# Fitting a nanobody to a helical surface

How can a binder cover greasy side chains while accommodating the charges beside them? That is the problem posed by this site on the hemerythrin HHE cation binding domain-containing protein of Sphingomonas palmae, whose helices mix tryptophan, leucine and valine with arginine and glutamate. All structures and binding effects here are predicted from modelled interfaces, not measured.

Target: MHDDHDRVHSLVAALRDQLGSDGPACAVTFARLRWSLTSDLLRHMALERLLLSRLQNTRDLRERCDQDERTFREHVARWPACAMQTRWHEYRSEFTAVLRLIEARLQFEQARRLTAAAPVGEVQRRSA

Starting nanobody: EVQLVESGGGLVQAGGSLRLSCVASGIDVEEEFMAWYRQPPGNERDWVATIVDGSTSYADSVKGRFTVSRDNAKNTLYLQMNSLEPEDTATYYCWDHRYDIWGQGTLVTVSS

Co-folded model of the target and the binder:
Amino acid sequence: MHDDHDRVHSLVAALRDQLGSDGPACAVTFARLRWSLTSDLLRHMALERLLLSRLQNTRDLRERCDQDERTFREHVARWPACAMQTRWHEYRSEFTAVLRLIEARLQFEQARRLTAAAPVGEVQRRSA
Amino acid sequence: EVQLVESGGGLVQAGGSLRLSCVASGIDVEEEFMAWYRQPPGNERDWVATIVDGSTSYADSVKGRFTVSRDNAKNTLYLQMNSLEPEDTATYYCWDHRYDIWGQGTLVTVSS
Repeated sequence: MHDDHDRVHSLVAALRDQLGSDGPACAVTFARLRWSLTSDLLRHMALERLLLSRLQNTRDLRERCDQDERTFREHVARWPACAMQTRWHEYRSEFTAVLRLIEARLQFEQARRLTAAAPVGEVQRRSA
Repeated sequence: EVQLVESGGGLVQAGGSLRLSCVASGIDVEEEFMAWYRQPPGNERDWVATIVDGSTSYADSVKGRFTVSRDNAKNTLYLQMNSLEPEDTATYYCWDHRYDIWGQGTLVTVSS
């Protein structure tokens, strides 16, 4: 049951470690991790949207997926390197909130999968 | 070396059309998160449109009038601009997220 969640969680953790008070700990590493997050997250969200499209009564879930993707895309477009270098503290505050949104989305998806994958009586066997 | 080169700007009358090109080297436009920005005279650079993995999005001010697209064989990003207004006058830049690189810009002037 490995999916994009573990990769994205690891990228979020690594990016948090790069967010220094006055800039990234290493600019080259930060740029690489930012691209990895963009690439992996957008692919993950496309797969999630596809899964939801195959299910009944998922309009609200698809709308949430679209909103989260839009928030992330708008964040990326707002912060080319020249902007983040000029306004690092504003960037760091916004990116921290974006990383929390990503983690919350992954937790929501995980909880939904566990509920959907665990019919009556199955929940106890999942942790064994 | 990653390079982006914009072209296609010029003078056009209100209501007219232009197509801007951004020729890339050192990357494959097919695999990138790319965007168009514009900088009106005396103003900050504003986001116009984004394309990644075939998905596009647009600023409200250009939605329905502008279309971003790619020609992967020519490794070129396009911005088709229709129904141009004087408020669209700006230097237009293409940008790549992965390498955080800009082109030199191409000037679009829309006369009334």

Numbering is sequential along each chain, without an antibody scheme. Each trial edits the template, the best binder so far, in its binding loops, CDR1, CDR2 and CDR3.

## The CDR2 and CDR3 edges

Problem: Say we engineer serine 55 to proline and aspartate 100 to leucine into the binder. Gain, loss, or no real change in binding?

Solution: A large predicted loss, with no reliable bound arrangement. In the template, Ser55 in CDR2 grazes the target's Arg73, while Asp100 in CDR3 rests against the target's Ala81 and hydrogen-bonds to its backbone. Leucine's side chain cannot make that bond and proline constrains a loop, so either could be responsible.

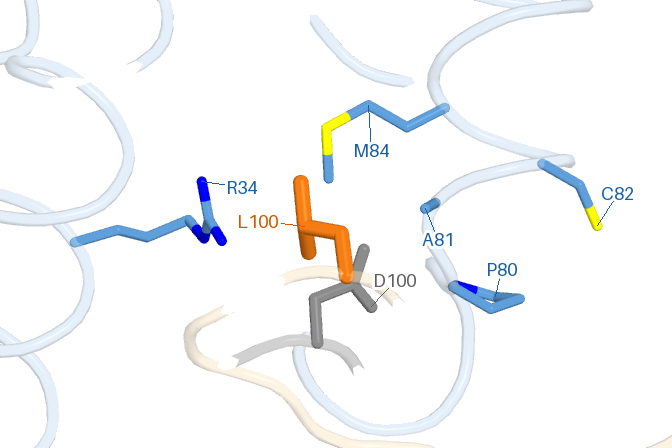
Aspartate 100 to leucine near the target's Pro80 and Ala81, with the old side chain gray, the new one orange and target residues blue. The close-ups each come from a single predicted structure, whose polar contacts are dashed; a bond that most other predictions lack is treated as absent in the text.

Problem: Do threonine 50 to valine, valine 52 to alanine and aspartate 100 to tyrosine reduce binding?

Solution: Yes, sharply in the prediction, and no trustworthy complex emerges. In CDR2, Thr50 loses a hydroxyl near the target's Arg73, and Val52 shrinks beside the target's Leu42. A bulky ring also replaces the hydrogen-bonding Asp100. These effects cannot be separated.

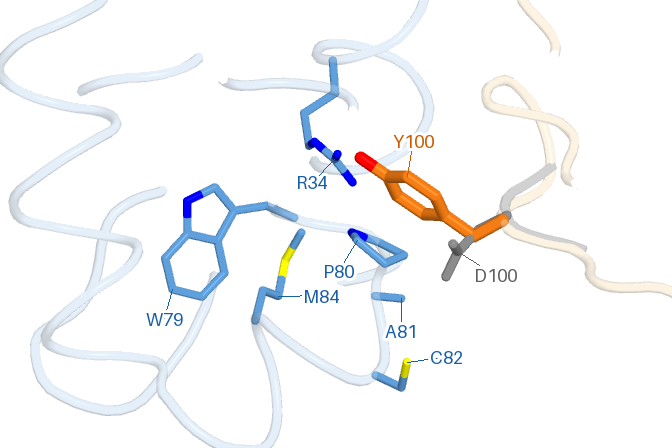
Aspartate 100 to tyrosine, overlaid near the target's Trp79, Pro80 and Ala81.

Problem: How should a variant with glutamate 31 to proline, serine 55 to aspartate and aspartate 100 to threonine rank against the template?

Solution: Far below it in predicted binding, with its placement uncertain. Glu31 in CDR1 only brushes the target's Trp35. Replacing Asp100 is common to the trials so far, which suggests its bond matters, but other edits always accompany it.

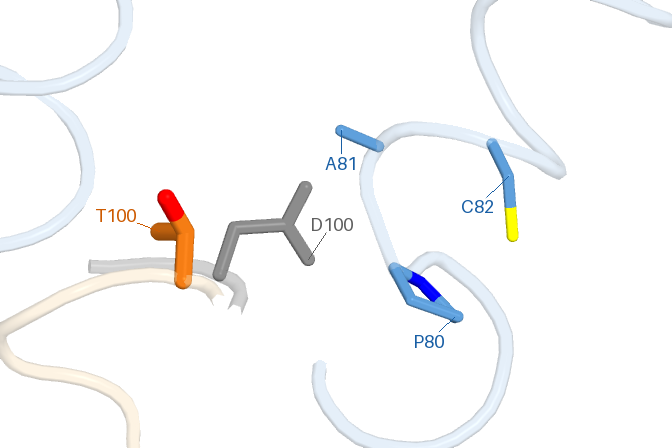
Aspartate 100 to threonine, overlaid near the target's Pro80, Ala81 and Cys82.

Problem: Does serine 55 to tryptophan disrupt association with the target?

Solution: Yes, severely in the model, which finds no convincing fit. Ser55 hardly meets the target's Arg73, but a light contact need not mean spare room. Tryptophan may be too bulky here.

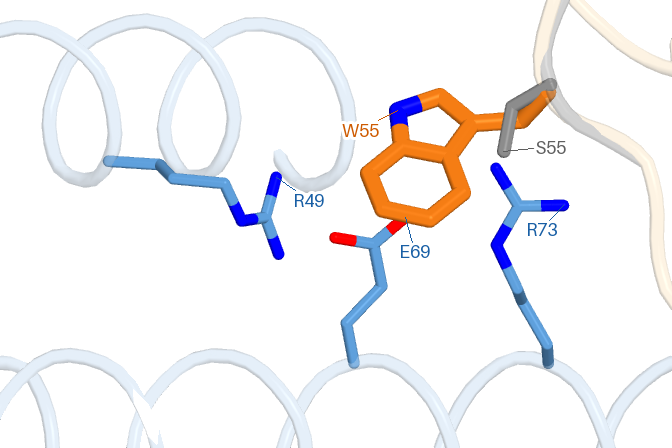
Serine 55 to tryptophan, overlaid near the target's Arg49, Glu69 and Arg73.

## The loops around the target's Trp35 and Leu42

Problem: Suppose we make glutamate 31 to tyrosine, phenylalanine 33 to isoleucine and arginine 98 to glutamine. Is binding gained, lost or unchanged?

Solution: A large loss is predicted, without a dependable complex. The template's Phe33, in CDR1, nestles among the target's Thr38, Leu42, Arg73 and Val76, while its Arg98, in CDR3, lies against the target's Trp35. Both replacements offer less surface, though the edit at 31 may also contribute.

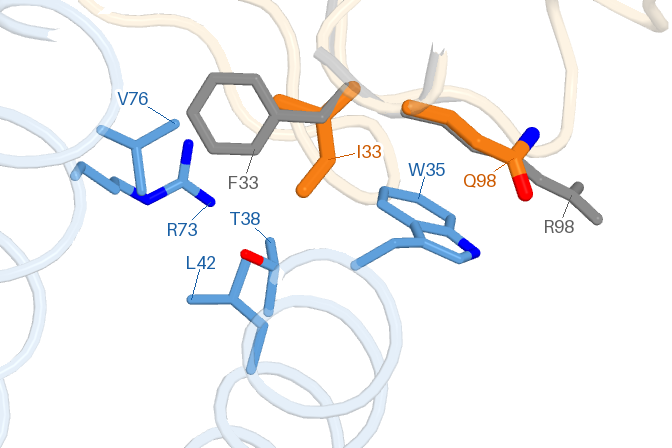
Phenylalanine 33 to isoleucine and arginine 98 to glutamine, overlaid near the target's Trp35, Leu42 and Val76.

Problem: Do phenylalanine 33 to leucine, valine 52 to threonine and arginine 98 to glutamine weaken binding?

Solution: Yes, predicted binding falls steeply, and the binder's position is unresolved. The ring at 33 and the arginine at 98 are again removed, while a hydroxyl arrives beside the target's Leu42. No single edit can be blamed.

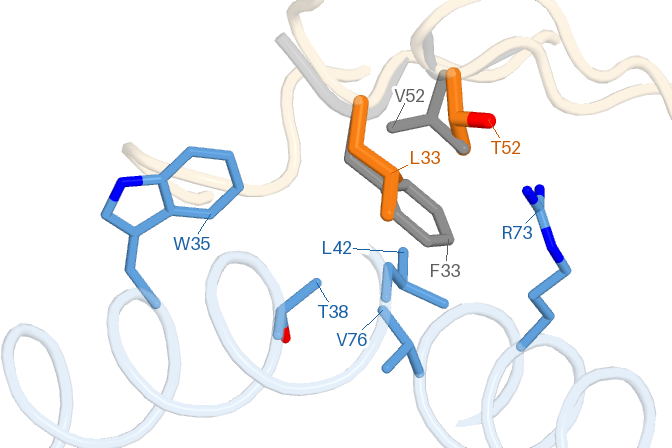
Phenylalanine 33 to leucine and valine 52 to threonine, overlaid near the target's Thr38, Leu42 and Val76.

Problem: Where should valine 52 to serine rank against the template?

Solution: Far above it in predicted binding, and it becomes the template. Val52 sits against the target's Leu42, whereas serine only skims Leu42 and Arg73. The contacts do not explain the gain; perhaps valine's branching close to the backbone fits awkwardly.

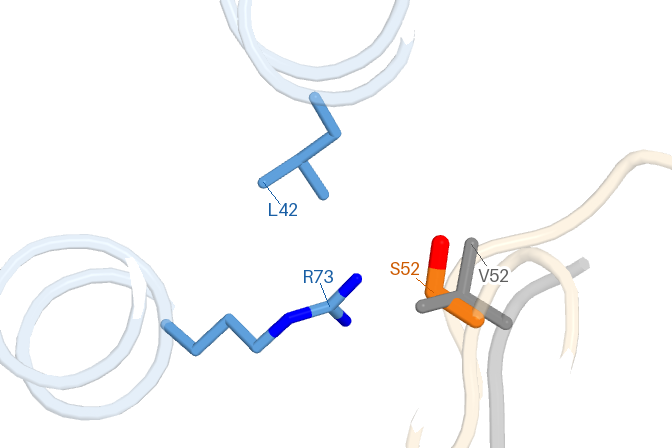
Valine 52 to serine beside the target's Leu42 and Arg73.

Problem: Does glutamate 32 to tryptophan disrupt association?

Solution: Yes, strongly in the prediction, so the template stays. Old and new side chains in CDR1 both just brush the target's Trp35, but the binder shifts. The added ring gains no close packing, and these contacts leave the loss unexplained.

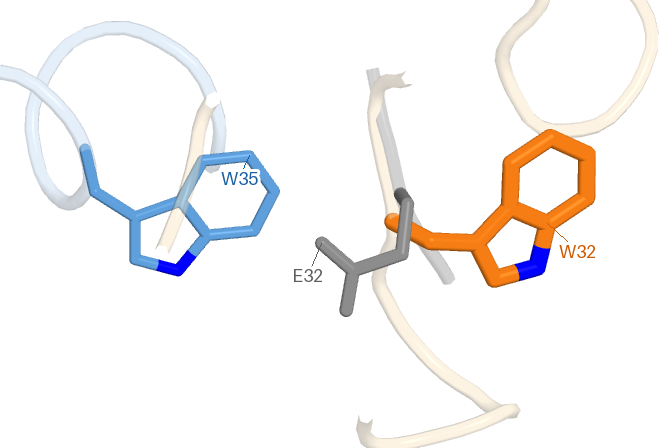
Glutamate 32 to tryptophan near the target's Trp35.

## CDR2 and CDR3 against the helices

Problem: Say we introduce serine 52 to phenylalanine, aspartate 53 to isoleucine and serine 55 to histidine. Gain, loss, or no real change?

Solution: A predicted gain, and all three edits carry forward. Phe52 spreads across the target's Trp35, Ser39 and Leu42. Asp53 only grazes the target's Ala46, but Ile53 leans on the target's Arg43, whose carbon stalk can suit a greasy neighbour. His55 adds a backbone hydrogen bond with the target's Arg73. Credit belongs to the combination.

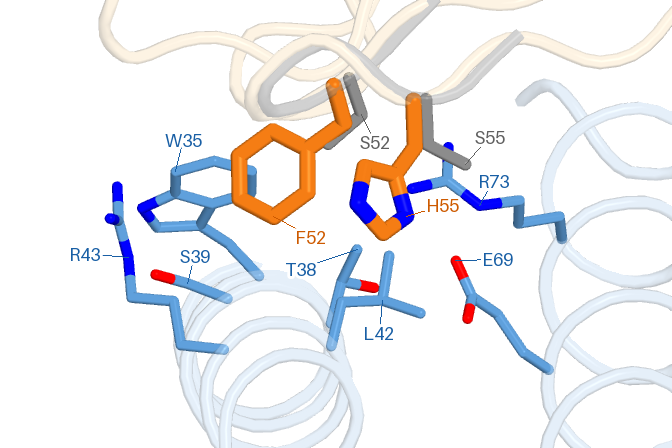
Serine 52 to phenylalanine and serine 55 to histidine near the target's Trp35, Leu42 and Arg73.

Problem: Do histidine 97 to arginine and arginine 98 to proline reduce binding?

Solution: Yes, greatly in the model, and the binder docks differently. His97 in CDR3 normally fits against the target's Trp35, Thr38 and Val76, hydrogen-bonding to Thr38. Arg97 instead forms a salt bridge with the target's Asp68 and meets its Leu101 and Arg105, while Pro98 contacts the target's Arg100 and Leu101. The new charge pair apparently cannot compensate for the original fit.

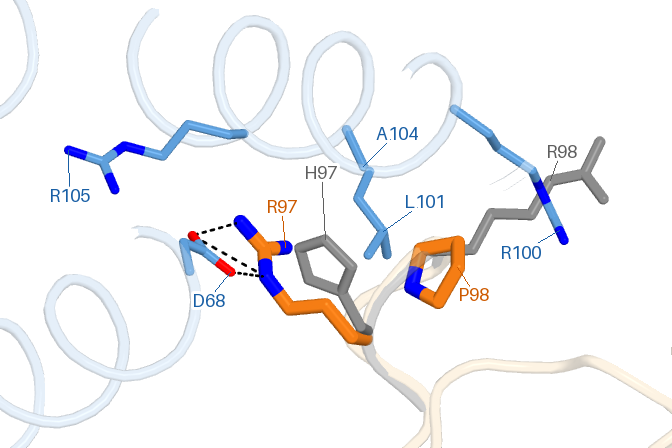
Histidine 97 to arginine and arginine 98 to proline, overlaid near the target's Asp68, Leu101 and Arg105.

Problem: How should phenylalanine 52 to tyrosine rank against the template?

Solution: Below it in predicted binding, so Phe52 stays. Tyrosine keeps the target's Trp35 and Leu42 but loses Ser39. The binder's Ile53 also leaves the target's Arg43, although His55 settles against the target's Arg73. The extra hydroxyl probably nudges CDR2 into a poorer fit.

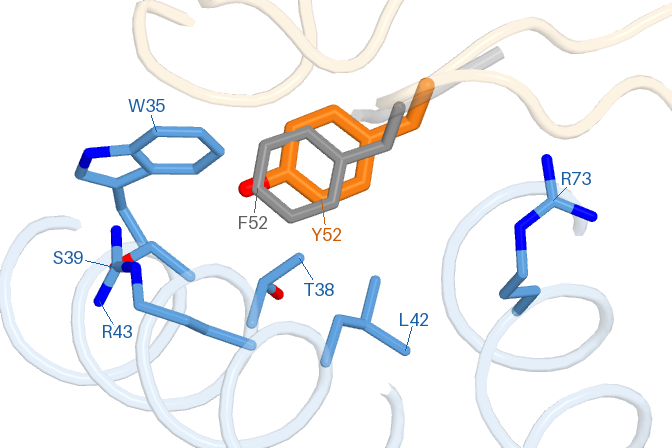
Phenylalanine 52 to tyrosine near the target's Trp35, Ser39 and Leu42.

## CDR1 and its neighbours

Problem: Do glutamate 31 to aspartate, glutamate 32 to methionine and phenylalanine 33 to tyrosine disrupt association?

Solution: Yes, the predicted disruption is large. Positions 31 and 32 keep their faint contacts, while Tyr33 trades the target's Arg73 for Trp35. The binder's Phe52 loses that same tryptophan, and His55 loses its backbone bond. A CDR1 change seems to unsettle CDR2, though the responsible edit is unknown.

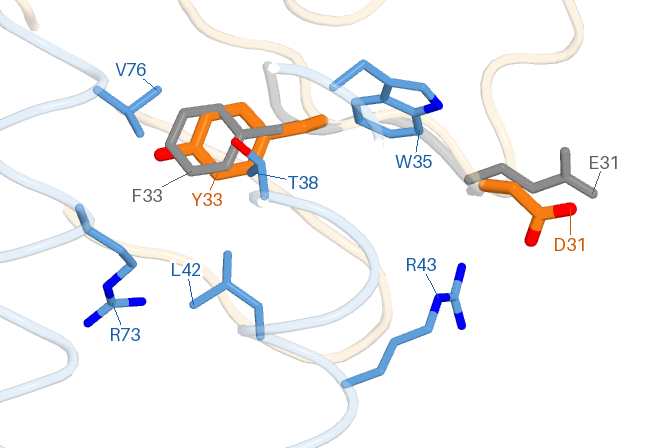
Phenylalanine 33 to tyrosine and glutamate 31 to aspartate near the target's Trp35, Arg43 and Arg73.

Problem: Suppose we combine glutamate 31 to aspartate, phenylalanine 33 to leucine and phenylalanine 52 to proline. Does binding rise, fall or hold?

Solution: It is predicted to fall steeply, with no credible docking. Both rings covering the target's Leu42 disappear, plausibly stripping away nonpolar packing, and the acid near the target's Arg43 shortens.

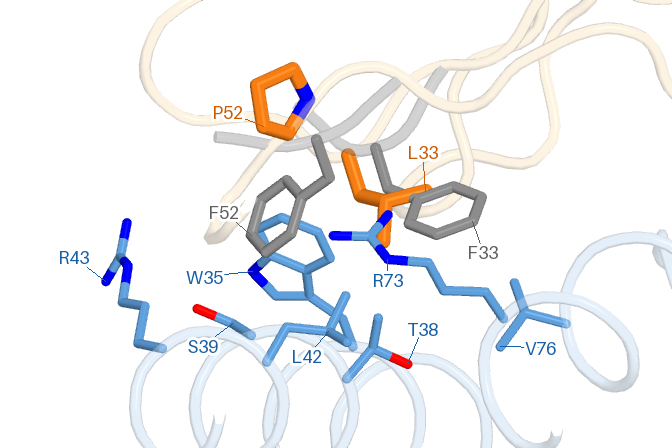
Phenylalanine 33 to leucine and phenylalanine 52 to proline, overlaid near the target's Trp35, Leu42 and Val76.

Problem: Does phenylalanine 33 to leucine alone reduce binding?

Solution: Yes, by a wide predicted margin. Phenylalanine's snug fit gives way to glancing contacts with the target's Trp35, Thr38 and Leu42. The binder shifts, and His55 loses its bond with the target's Arg73. Leucine is also greasy, so the ring's size and flat shape probably matter.

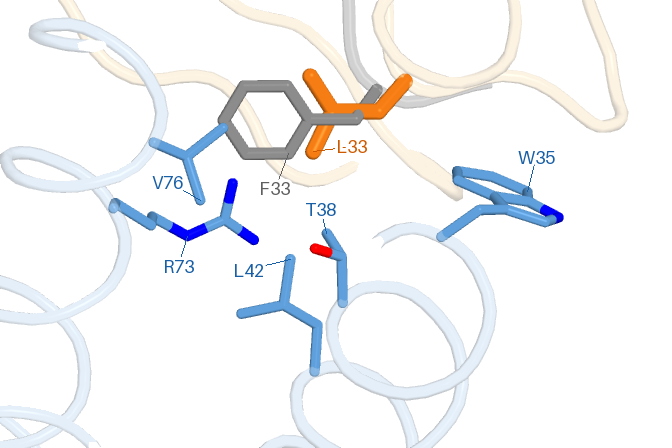
Phenylalanine 33 to leucine near the target's Thr38, Leu42, Arg73 and Val76.

Problem: Where should glutamate 32 to isoleucine, arginine 98 to leucine and aspartate 100 to valine together rank?

Solution: Far below the template in predicted binding, without a reliable structure. Three charged residues become greasy, removing both Arg98's long reach along the target's Trp35 and Asp100's bond to the target's Ala81. Added hydrophobicity apparently cannot replace these features.

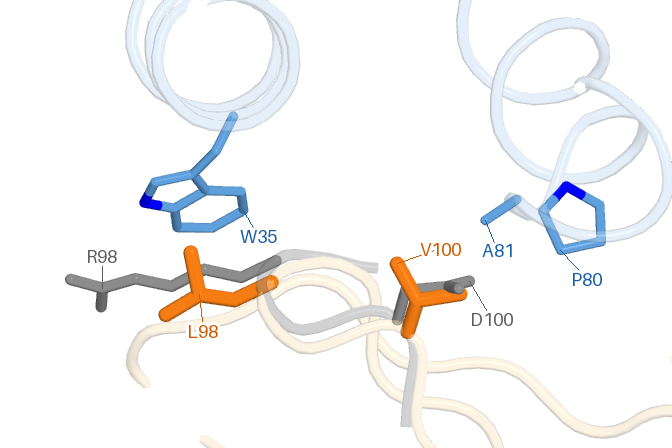
Aspartate 100 to valine and arginine 98 to leucine, overlaid near the target's Trp35, Pro80 and Ala81.

## CDR2 beside the target's Glu69 and Arg73

Problem: Do histidine 55 to serine and serine 57 to threonine disrupt association?

Solution: No, association is predicted to improve, and both edits enter the template. The restored Ser55 keeps the backbone bond with the target's Arg73 and adds a hydrogen bond to the target's Glu69. Thr57, a methyl group larger than serine, presses against Arg73 where serine only grazes it. The binder's Trp95 also regains the target's Val76. Neither edit is tested alone.

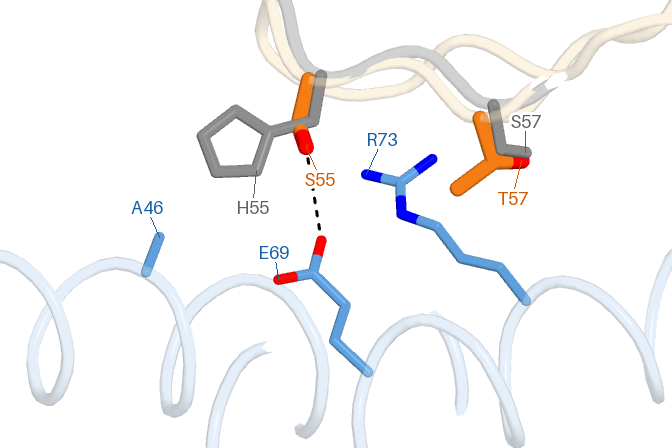
Histidine 55 to serine and serine 57 to threonine near the target's Glu69 and Arg73.

Problem: Say we engineer serine 55 to tryptophan and aspartate 100 to valine. Gain, loss, or no real change?

Solution: A large predicted loss, with no well-defined complex, so the template stays. The side chains bonding to the target's Glu69 and Ala81 are both replaced. The result echoes the earlier tryptophan at 55, leaving valine's share unknown.

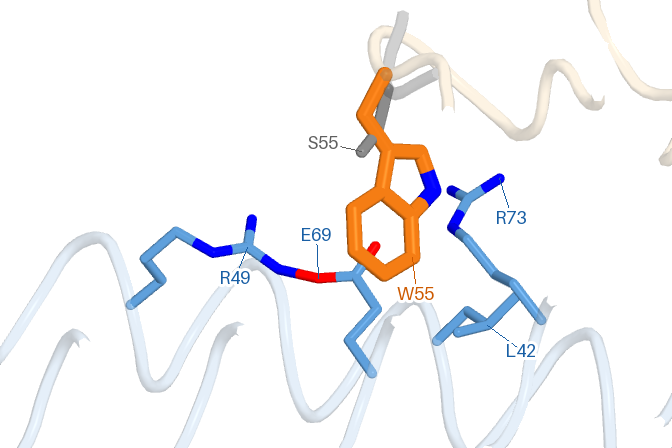
Serine 55 to tryptophan, overlaid near the target's Leu42, Glu69 and Arg73.

## What this target wants

The best design differs from the start by valine 52 to phenylalanine, aspartate 53 to isoleucine and serine 57 to threonine. It ranks far higher in predicted binding, and its interface is modelled with confidence.

Final nanobody: EVQLVESGGGLVQAGGSLRLSCVASGIDVEEEFMAWYRQPPGNERDWVATIFIGSTTYADSVKGRFTVSRDNAKNTLYLQMNSLEPEDTATYYCWDHRYDIWGQGTLVTVSS

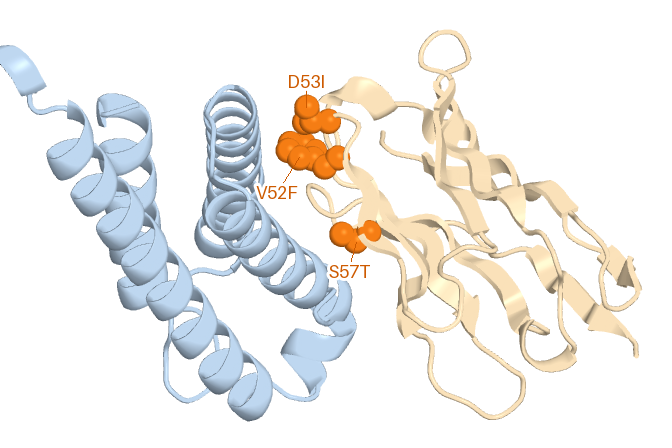
The whole final complex, with the target pale blue, the binder pale orange and side chains that differ from the start as orange spheres.

The predictions favor an aromatic centre over the target's Trp35, Leu42 and Val76, with Phe33 preferred to leucine and Phe52 to tyrosine. Serine also outranks valine at 52, so greasiness alone is a poor guide. Around this centre, the favored binder places Ile53 and a salt-bridging Glu31 at the target's Arg43. Its small hydroxyl-bearing Thr50, Ser55 and Thr57 meet the target's Arg73, with Ser55 also bonding to Glu69.

The predictions also favor keeping His97, Arg98 and Asp100 in CDR3, although these are only changed in combinations. The binder's Tyr37, Trp47, Trp95 and Trp102 cover the target's stretch from Glu74 to Pro80 and remain untested. The models disfavor tryptophan at 32 or 55, losing the ring at 33, and combinations that strip CDR3 of its polar contacts.